Nanobody design against cytochrome P460

This site on cytochrome P460 from Pseudomonadota mixes hydrophobic side chains with acids and bases across helices, strands and loops. A binder has to cover the nonpolar surface while leaving each nearby charge either paired or in water. The binder here is a 124-residue nanobody, and both chains are numbered sequentially as shown, without an antibody numbering scheme. All structures and binding effects described are computed predictions, not measurements.

Target sequence: MKTTLPVSPTSRAQAPGAPQAKRNRFGSIGAASLLACAIGFTPALHAKEIAVGDGSFKCLNDMVKVRHFYVDNLLGNRAATIKVAERGKGKYPPGSVVQLIPGEVMVKHPDGFNPATRDWEFFELDVSKDGSRIRRRGFVDVVNRFGGNCFACHAKARPEFDMVCEIDHGCDPIPITRRMLAALQKTDPRCSAPAALADDDRLALKELDEVLKTMTMPAGPK

Starting nanobody: QVQLQESGGGLVQAGGSLRLSCTTSGFINSRGVGSWFRQAPGEEREFVGAINTSLDTTDYADSVKGRFTISRDNAKNTFYLQMNSLKTEDTAVYYCAKSIVTDDPRDPDEYSYWGQGTQVTVSS

The predicted pose of the binder on its target:
């Protein structure tokens, strides 16, 4: 899958053209007293990022539900992701997808790709009957539709939870009930069959409208 | 807090076109049902059209079918009313509205969030 980010901007900009030492061009002396040899190869292995595009994200009903959220794995290692998610702690394997509601998702890159975010990348999606479209993506600078910074909130999870927020993981609470979340999950337009919204689901969504209408938005991270 | 802001209103000759924009903020910017209503002086607020911004399904009042089109750009948190072949009877204040869910998109009481309105005047 192709991404909108140049996968190799660092490799192109940092292409292996080690700089030649500058040479003084006085006379015809051929011996190179190089003041700066080619910068030695730094053996830090660059962790390969996972290709993520619009097609990487699918209907929640095609993912695996664990308690109140959904998981998948873009590299095919779904069983390993499920194991960590069901245990409720531990490091998620590369390729892991964690999604609570249709427009918000996080993806685990290979070990060491971005240590500052424990290799998680955050995505804001526009979802419709035609699928997902990535509206925003990044590691530390994605602001969700509520005005909250994804990394700032998820980083508050205690280390054993690998930035995944559940009750008692250390993340800030949100004023949205489990019934509201469940109803939102049923509204996923990416699913081929329309979600059947019971009266209780419609009530929960109307209550969510009232919460969002009266919710005081603090000055969010910018 | 969810905010809606209309723009694009103005004066136009009959037969002309205008595009109104409704920019949304907060949780519902790419979700739920967005709608346009209009109100002429001394009249009740009238349904113009609606879009489910996730499903792209649309509904229009008979008086505007074929002339008005609702679309969305979820990346810009905006939905639009493209008004073509304008008539003098289209003169009104146009309001955008949104809700996460509606049972009847034509009913103004179904909408939780409203813009302040933008004037559209169609001269003969």
């Amino acid at each position: 899958m192709k991404t909108t980010l140049p996968v190799s901007p660092t490799s192109r900009a940092q292409a292996p053209g080690a700089p030649q030492a500058k040479r003084n061009r006085f006379g015809s002396i051929g011996a190179a007293s190089l003041l700066a040899c080619a910068i030695g190869f730094t053996p830090a292995l660059h962790a390969k990022e996972i290709a993520v595009g619009d097609g990487s994200f699918k209907c929640l009903n095609d993912m695996v539900k664990v308690r109140h959220f959904y998981v998948d794995n873009l590299l095919g290692n779904r069983a390993a992701t499920i194991k960590v998610a069901e245990r409720g702690k531990g490091k998620y394997p590369p390729g892991s997808v964690v999604q609570l509601i249709p427009g918000e998702v996080m993806v685990k890159h290979p070990d060491g790709f971005n240590p500052a975010t424990r290799d998680w990348e955050f995505f804001e999606l526009d979802v419709s009957k035609d699928g997902s479209r990535i509206r925003r993506r990044g590691f530390v600078d994605v602001v969700n539709r509520f005005g909250g910074n994804c990394f700032a909130c998820h980083a508050k999870a205690r280390p054993e939870f690998d930035m995944v927020c559940e009750i008692d993981h250390g993340c800030d609470p949100i004023p949205i009930t489990r019934r509201m979340l469940a109803a939102l999950q049923k509204t996923d337009p990416r699913c081929s069959a329309p979600a059947a919204l019971a009266d209780d689901d419609r009530l929960a969504l109307k209550e969510l409208d009232e919460v969002l209408k009266t919710m005081t938005m603090p000055a969010g991270p910018k | 807090q969810v905010q809606l802001q209309e723009s694009g209103g103005g004066l136009v000759q009959a037969g002309g076109s205008l595009r109104l924009s409704c920019t949304t903020s907060g949780f519902i910017n790419s979700r739920g049902v967005g709608s346009w209503f209009r109100q002429a002086p001394g009249e009740e607020r009238e349904f113009v059209g609606a879009i489910n911004t996730s499903l792209d399904t649309t509904d229009y009042a008979d008086s505007v079918k074929g002339r008005f089109t609702i679309s969305r750009d979820n990346a810009k948190n905006t939905f639009y009313l493209q008004m073509n072949s304008l008539k003098t009877e289209d003169t009104a204040v146009y309001y955008c509205a949104k809700s996460i869910v509606t049972d009847d998109p034509r009913d103004p009481d179904e909408y939780s969030y409203w813009g302040q309105g933008t004037q559209v005047t169609v001269s003969s």

In the starting model, F27 of CDR1 lies against target F146, L184, L208 and L212. CDR2 meets target K129 and P189, while CDR3 follows the target helix from R202 to K213. Each trial alters the best design so far, called the parent, and its replacements carry forward only if it ranks higher. Residues belong to the binder unless marked as the target's.

Trial 1. I28F replaces a CDR1 residue that grazes target D209, and S54G replaces a CDR2 serine that rests on target P189 and shares a backbone hydrogen bond with target K129. The pair ranks higher and becomes the parent. F28 brushes target R145, while G54 keeps the backbone bond without the proline contact. The serine side chain seems dispensable, but neither replacement can be credited alone.

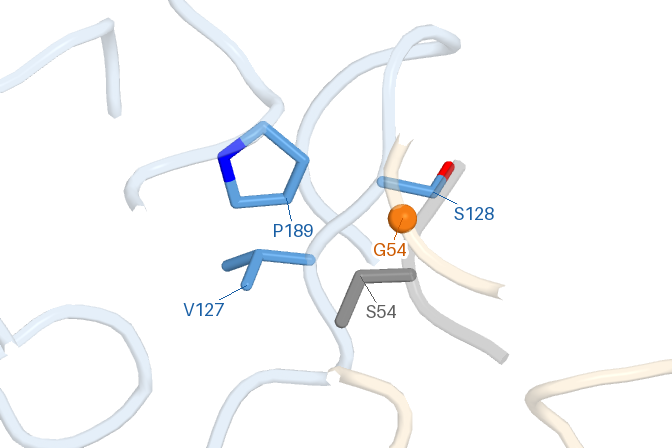
S54G near target V127, S128 and P189, with the old side chain gray, the new residue orange and the target's residues blue. Here and below, any dashes link polar atoms that lie close in one sampled model; only those that persist from model to model count as bonds in the text.

Trial 2. F27M and N29S alter CDR1, where both original residues touch target R145 and F27 also meets target F146. S112D alters a CDR3 serine that sits against target D209 and makes a backbone hydrogen bond to target K213. This variant ranks far lower, and no reliable pose emerges. Lost aromatic packing or an acid placed beside target D209 could be responsible.

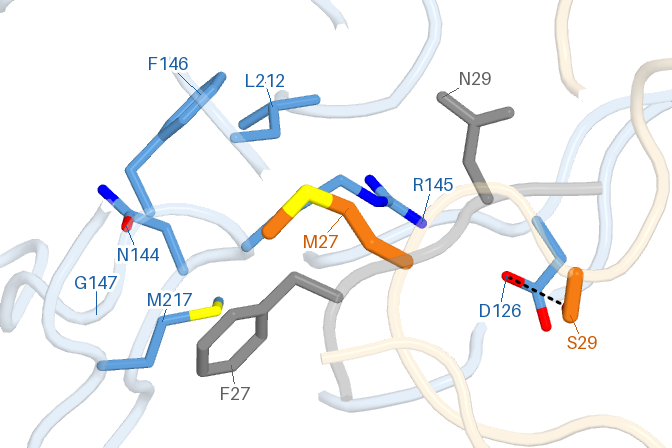
F27M and N29S, with target R145, F146, L212 and M217 among the surrounding residues.

Trial 3. D56S removes a CDR2 acid that packs and forms a salt bridge with target K129, but also lies near the negative target D130. The result ranks lower. Its placement on the target is uncertain. The salt bridge may outweigh the repulsion in this particular parent, though that balance could depend on the surrounding sequence.

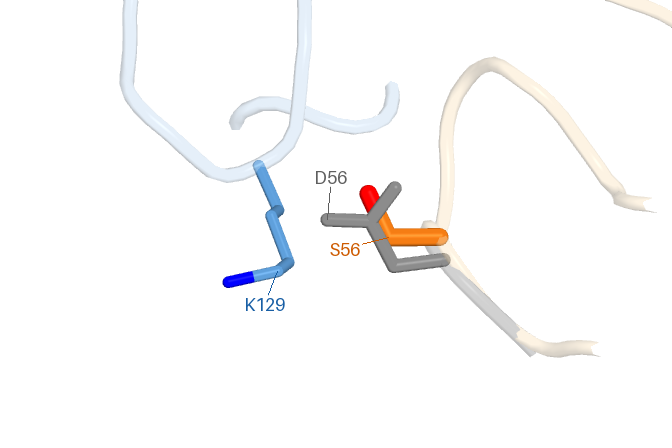
D56S beside target K129, with the variant laid onto the parent's pose.

Trial 4. S112A removes the hydroxyl from the CDR3 serine that contacts target D209 and K213. The design ranks about level, and the parent stays. Alanine preserves both the packing and the backbone hydrogen bond, and S30 picks up a contact with target V127. The hydroxyl apparently contributes little here.

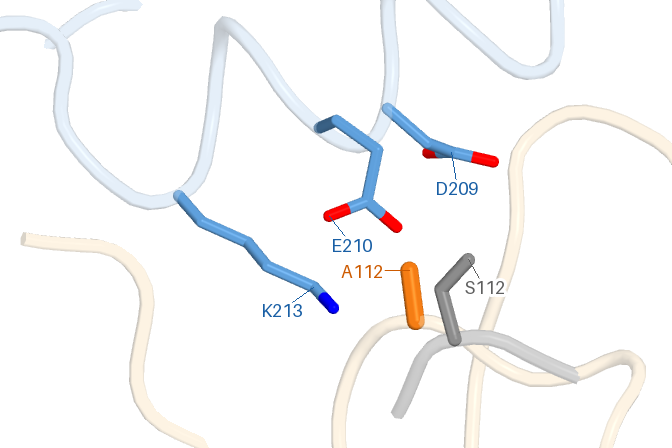
S112A beside target D209, E210 and K213.

Trial 5. S99R puts a long, positive side chain in place of a CDR3 serine that hydrogen-bonds to target D209. It ranks far lower than the parent and cannot be placed with confidence. Arginine could in principle pair with that aspartate, but it may be too bulky here or be repelled by target K206.

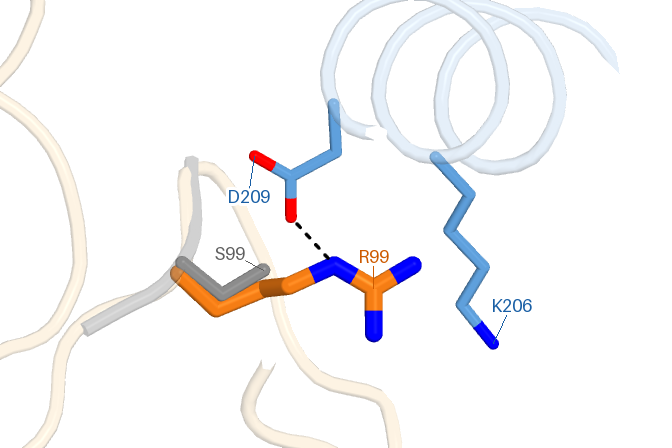
S99R with target K206 and D209.

Trial 6. R31E reverses the charge of a CDR1 residue that lies against target P102, L184 and P189 and hydrogen-bonds to target T187 and the backbone of target L184. The replacement ranks higher and is kept. The pose shifts, E31 forms a salt bridge with target R145, and N29 no longer packs against that arginine. Complementing this charge, with the repositioning that accompanies it, appears to be worth more than the old contacts.

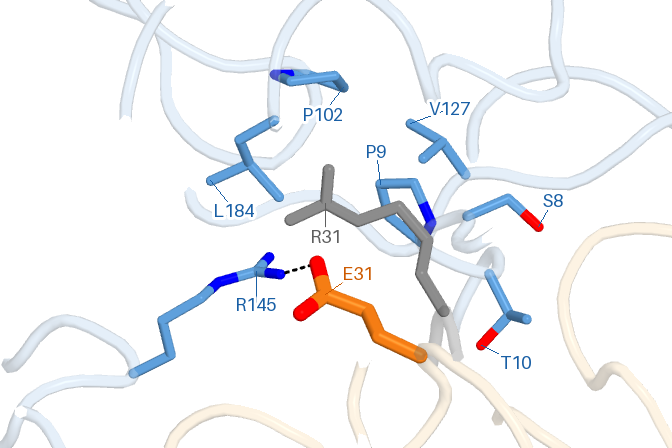
R31E amid target P102, V127, R145 and L184.

Trial 7. T102E and D103N move a negative charge one position along CDR3. T102 only skims target R202, whereas D103 forms salt bridges with target R202 and K206. Together they rank far lower, leaving no dependable pose. Neutralizing D103 is a likely cause, although the new glutamate may do harm of its own.

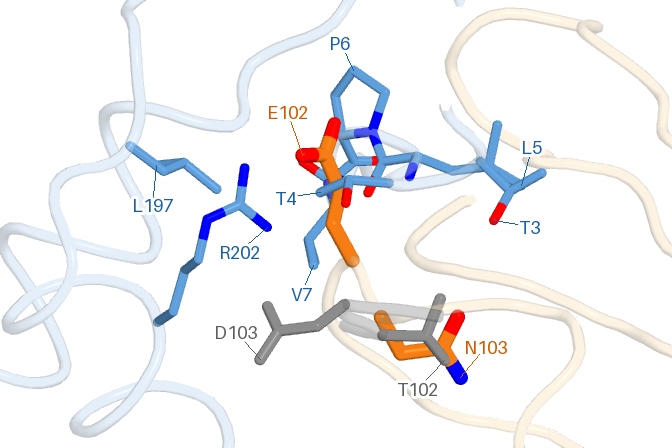
T102E and D103N laid onto the parent's pose, near target T3 to V7, L197 and R202.

Trial 8. N52D adds a charge at a CDR2 position with no persistent target contact. The ranking is essentially unchanged, so the parent is retained. D52 also finds no steady partner, which may explain the indifference, although the pose moves and framework N74 gains a backbone hydrogen bond to target R135.

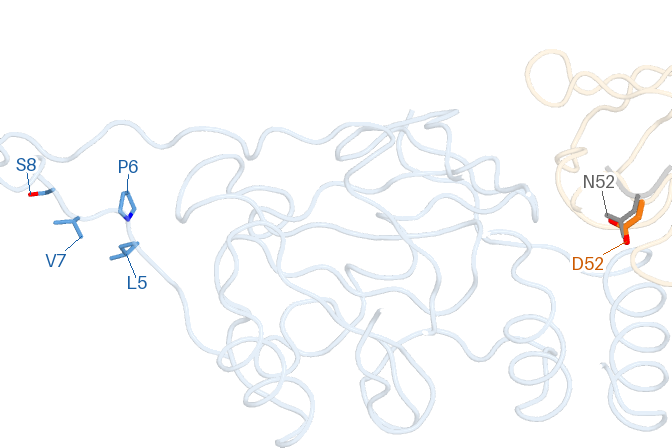
N52D with target L5, P6, V7 and S8.

Trial 9. L55V shortens the CDR2 leucine resting on target P189, and E110F replaces a CDR3 glutamate paired with target K206. The combination ranks far lower. Its binding geometry is unresolved, but valine may fall short of the proline, and phenylalanine cannot supply a salt bridge. Either could account for the drop.

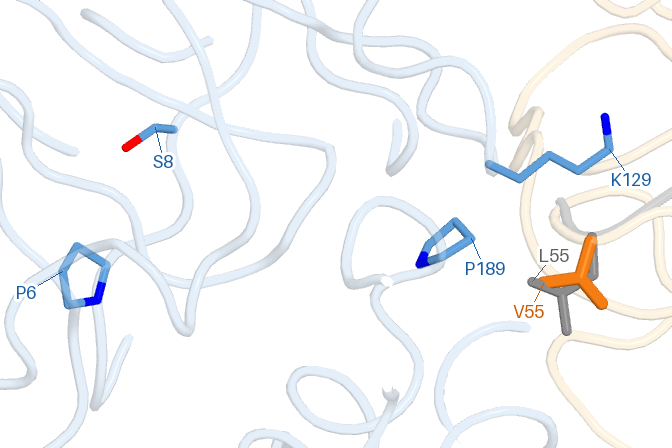
L55V with target P6, S8, K129 and P189.

Trial 10. T102V exchanges a hydroxyl for a methyl group on the CDR3 residue that skims target R202. This ranks higher and gives the next parent. The pose shifts, V102 has no consistent target contact, and S99 loses its hydrogen bond to target D209. The contacts do not explain the gain.

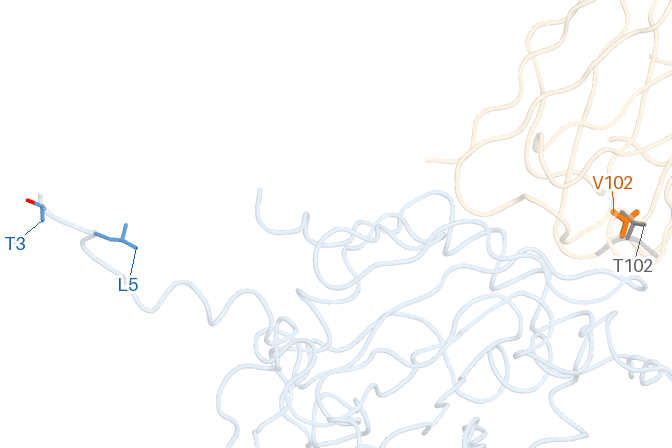
T102V near target T3 and L5.

Trial 11. S30D, D56G and S99A change one residue in each CDR. In the parent, S30 hydrogen-bonds to the backbone of target V127, D56 leans on target K129, and S99 just reaches target D209. The variant ranks far lower and yields no trustworthy pose. Aspartate cannot donate a hydrogen bond as serine does, which may matter at position 30, but the three effects cannot be separated.

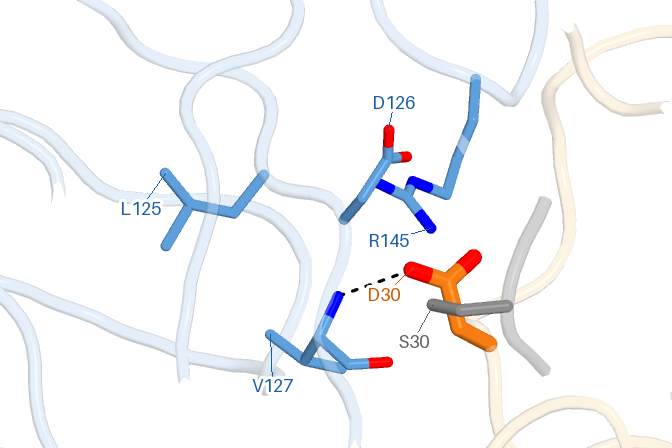
S30D beside target L125, D126, V127 and R145.

Trial 12. S30N replaces the same serine, N52D returns at the noncontacting CDR2 position, and I100L reshapes a CDR3 residue lying against target L205, L208 and D209. The design ranks higher, and all three carry forward. N30 hydrogen-bonds to target D126, while D52 still has no steady partner. L100 leaves target L205 but keeps its other packing and its backbone bond to target D209.

Elsewhere, Q1 and F27 reach target M215, and F28 takes over from F27 against target R145. Framework R72 moves clear of the like-charged target K129, and N77 loses a hydrogen bond to target R135. Since N52D alone was neutral in an earlier parent, the other replacements are the likelier contributors, though neither is isolated.

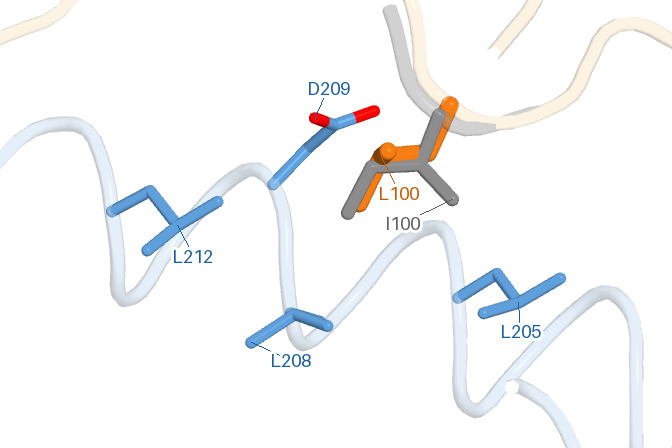
I100L with target L205, L208, D209 and L212.

Trial 13. N29I and V33I in CDR1 are combined with D56G in CDR2. N29 grazes target R135, V33 has no regular contact, and D56 forms a salt bridge with target K129 close to target D130. This set ranks far lower. I29 brushes target L212, while I33 and G56 make no lasting contact. F28 loses its packing against target F146, and Y113 loses a hydrogen bond to target D209, suggesting a disturbance that spreads beyond the replaced residues.

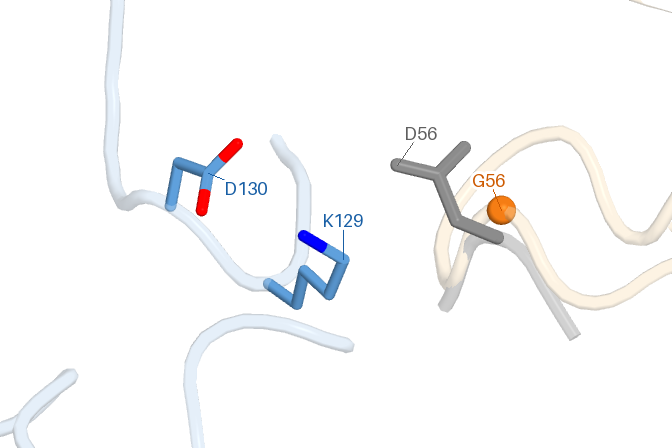
D56G beside target K129 and D130.

Trial 14. N29I is now the sole replacement, removing the asparagine that lightly touches target R135. It too ranks far lower, so it could account for the preceding result by itself. I29 scarcely reaches target R145. Q1 and F27 lose target M215, F27 displaces F28 against target R145, and S112 gains a hydrogen bond to target D209. Asparagine may support a CDR1 shape that the branched, nonpolar isoleucine disfavors.

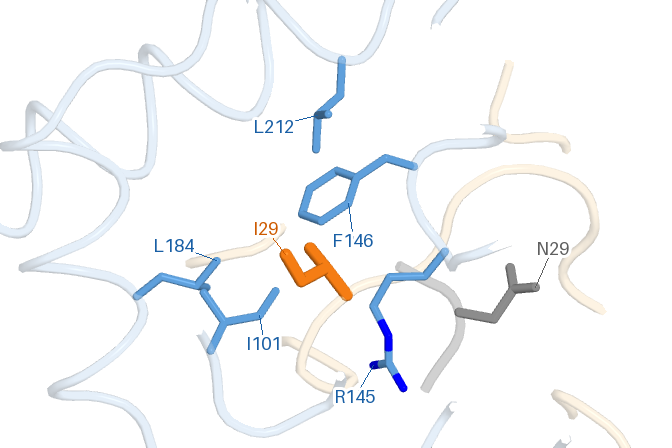
N29I near target R145, F146, L184 and L212, with the parent laid onto the new pose.

Trial 15. T53I in CDR2 and Y111W in CDR3 enlarge residues with no stable target contact, while D56G removes the acid near target K129 and D130. The variant ranks higher and is adopted. None of the new residues contacts the target steadily. S112 gains a hydrogen bond to target D209, and N74 loses contact with target D126. Relief of repulsion from target D130 or altered loop shapes might offset the lost salt bridge in this setting, but the contacts leave the cause open.

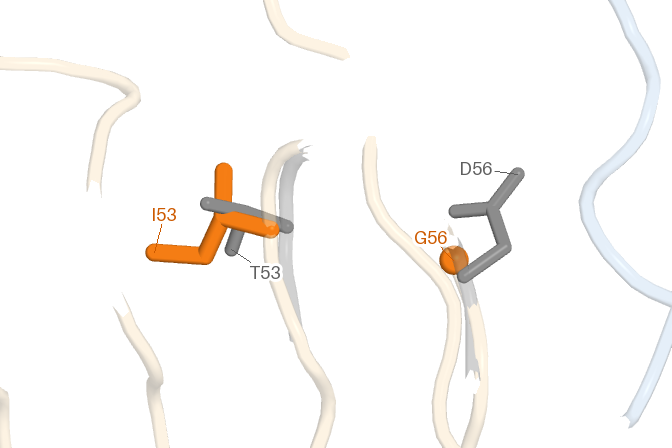
T53I and D56G, with the parent laid onto the new pose and no target residue close enough to draw.

The design from trial 15 is the best overall. It ranks far higher than the start, and its interface is predicted with confidence. It carries I28F, S30N, R31E, N52D, T53I, S54G, D56G, I100L, T102V and Y111W.

Final nanobody: QVQLQESGGGLVQAGGSLRLSCTTSGFFNNEGVGSWFRQAPGEEREFVGAIDIGLGTTDYADSVKGRFTISRDNAKNTFYLQMNSLKTEDTAVYYCAKSLVVDDPRDPDEWSYWGQGTQVTVSS

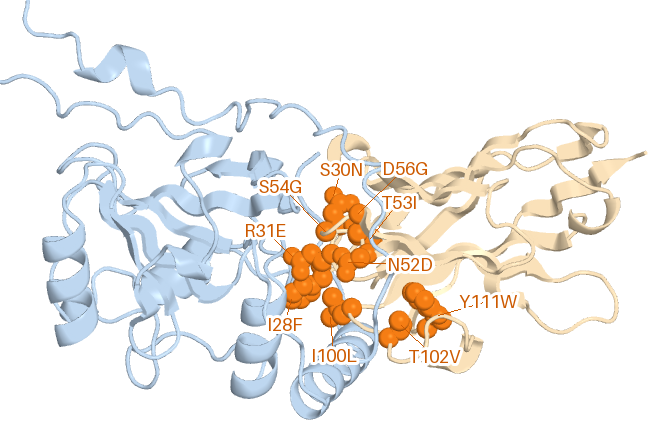
The final complex, with the target pale blue, the binder pale orange and side chains that differ from the start as orange spheres.

For this target, the predictions favor a CDR1 that combines aromatic packing with matched polar groups. In the final model, F28 covers target F146, L184, L208 and L212, the patch first occupied by F27, which now spans target F146, L212 and M215 to M217. An acid at position 31 pairs with target R145 and is supported by a single replacement, while N30 bonds to target D126. CDR2 supplies a backbone bond from G54 to target K129 and a leucine at 55 against target P189.

Along the target helix, the favored pattern is aliphatic side chains at binder positions 100 and 101, an acid at 103 for target R202 and K206, and Y113 hydrogen-bonded to target D209. Valine is preferred to threonine at 102, where it ends up touching target T3, and serine or alanine suits 112.

The predictions argue against isoleucine at 29 and arginine at 99. Replacing F27, L55, D103 or E110, or adding an acid at 30 or 112, also warrants caution, although that evidence comes only from combinations. Position 56 appears to depend on context: serine alone ranks lower, yet glycine is present in the highest-ranked design.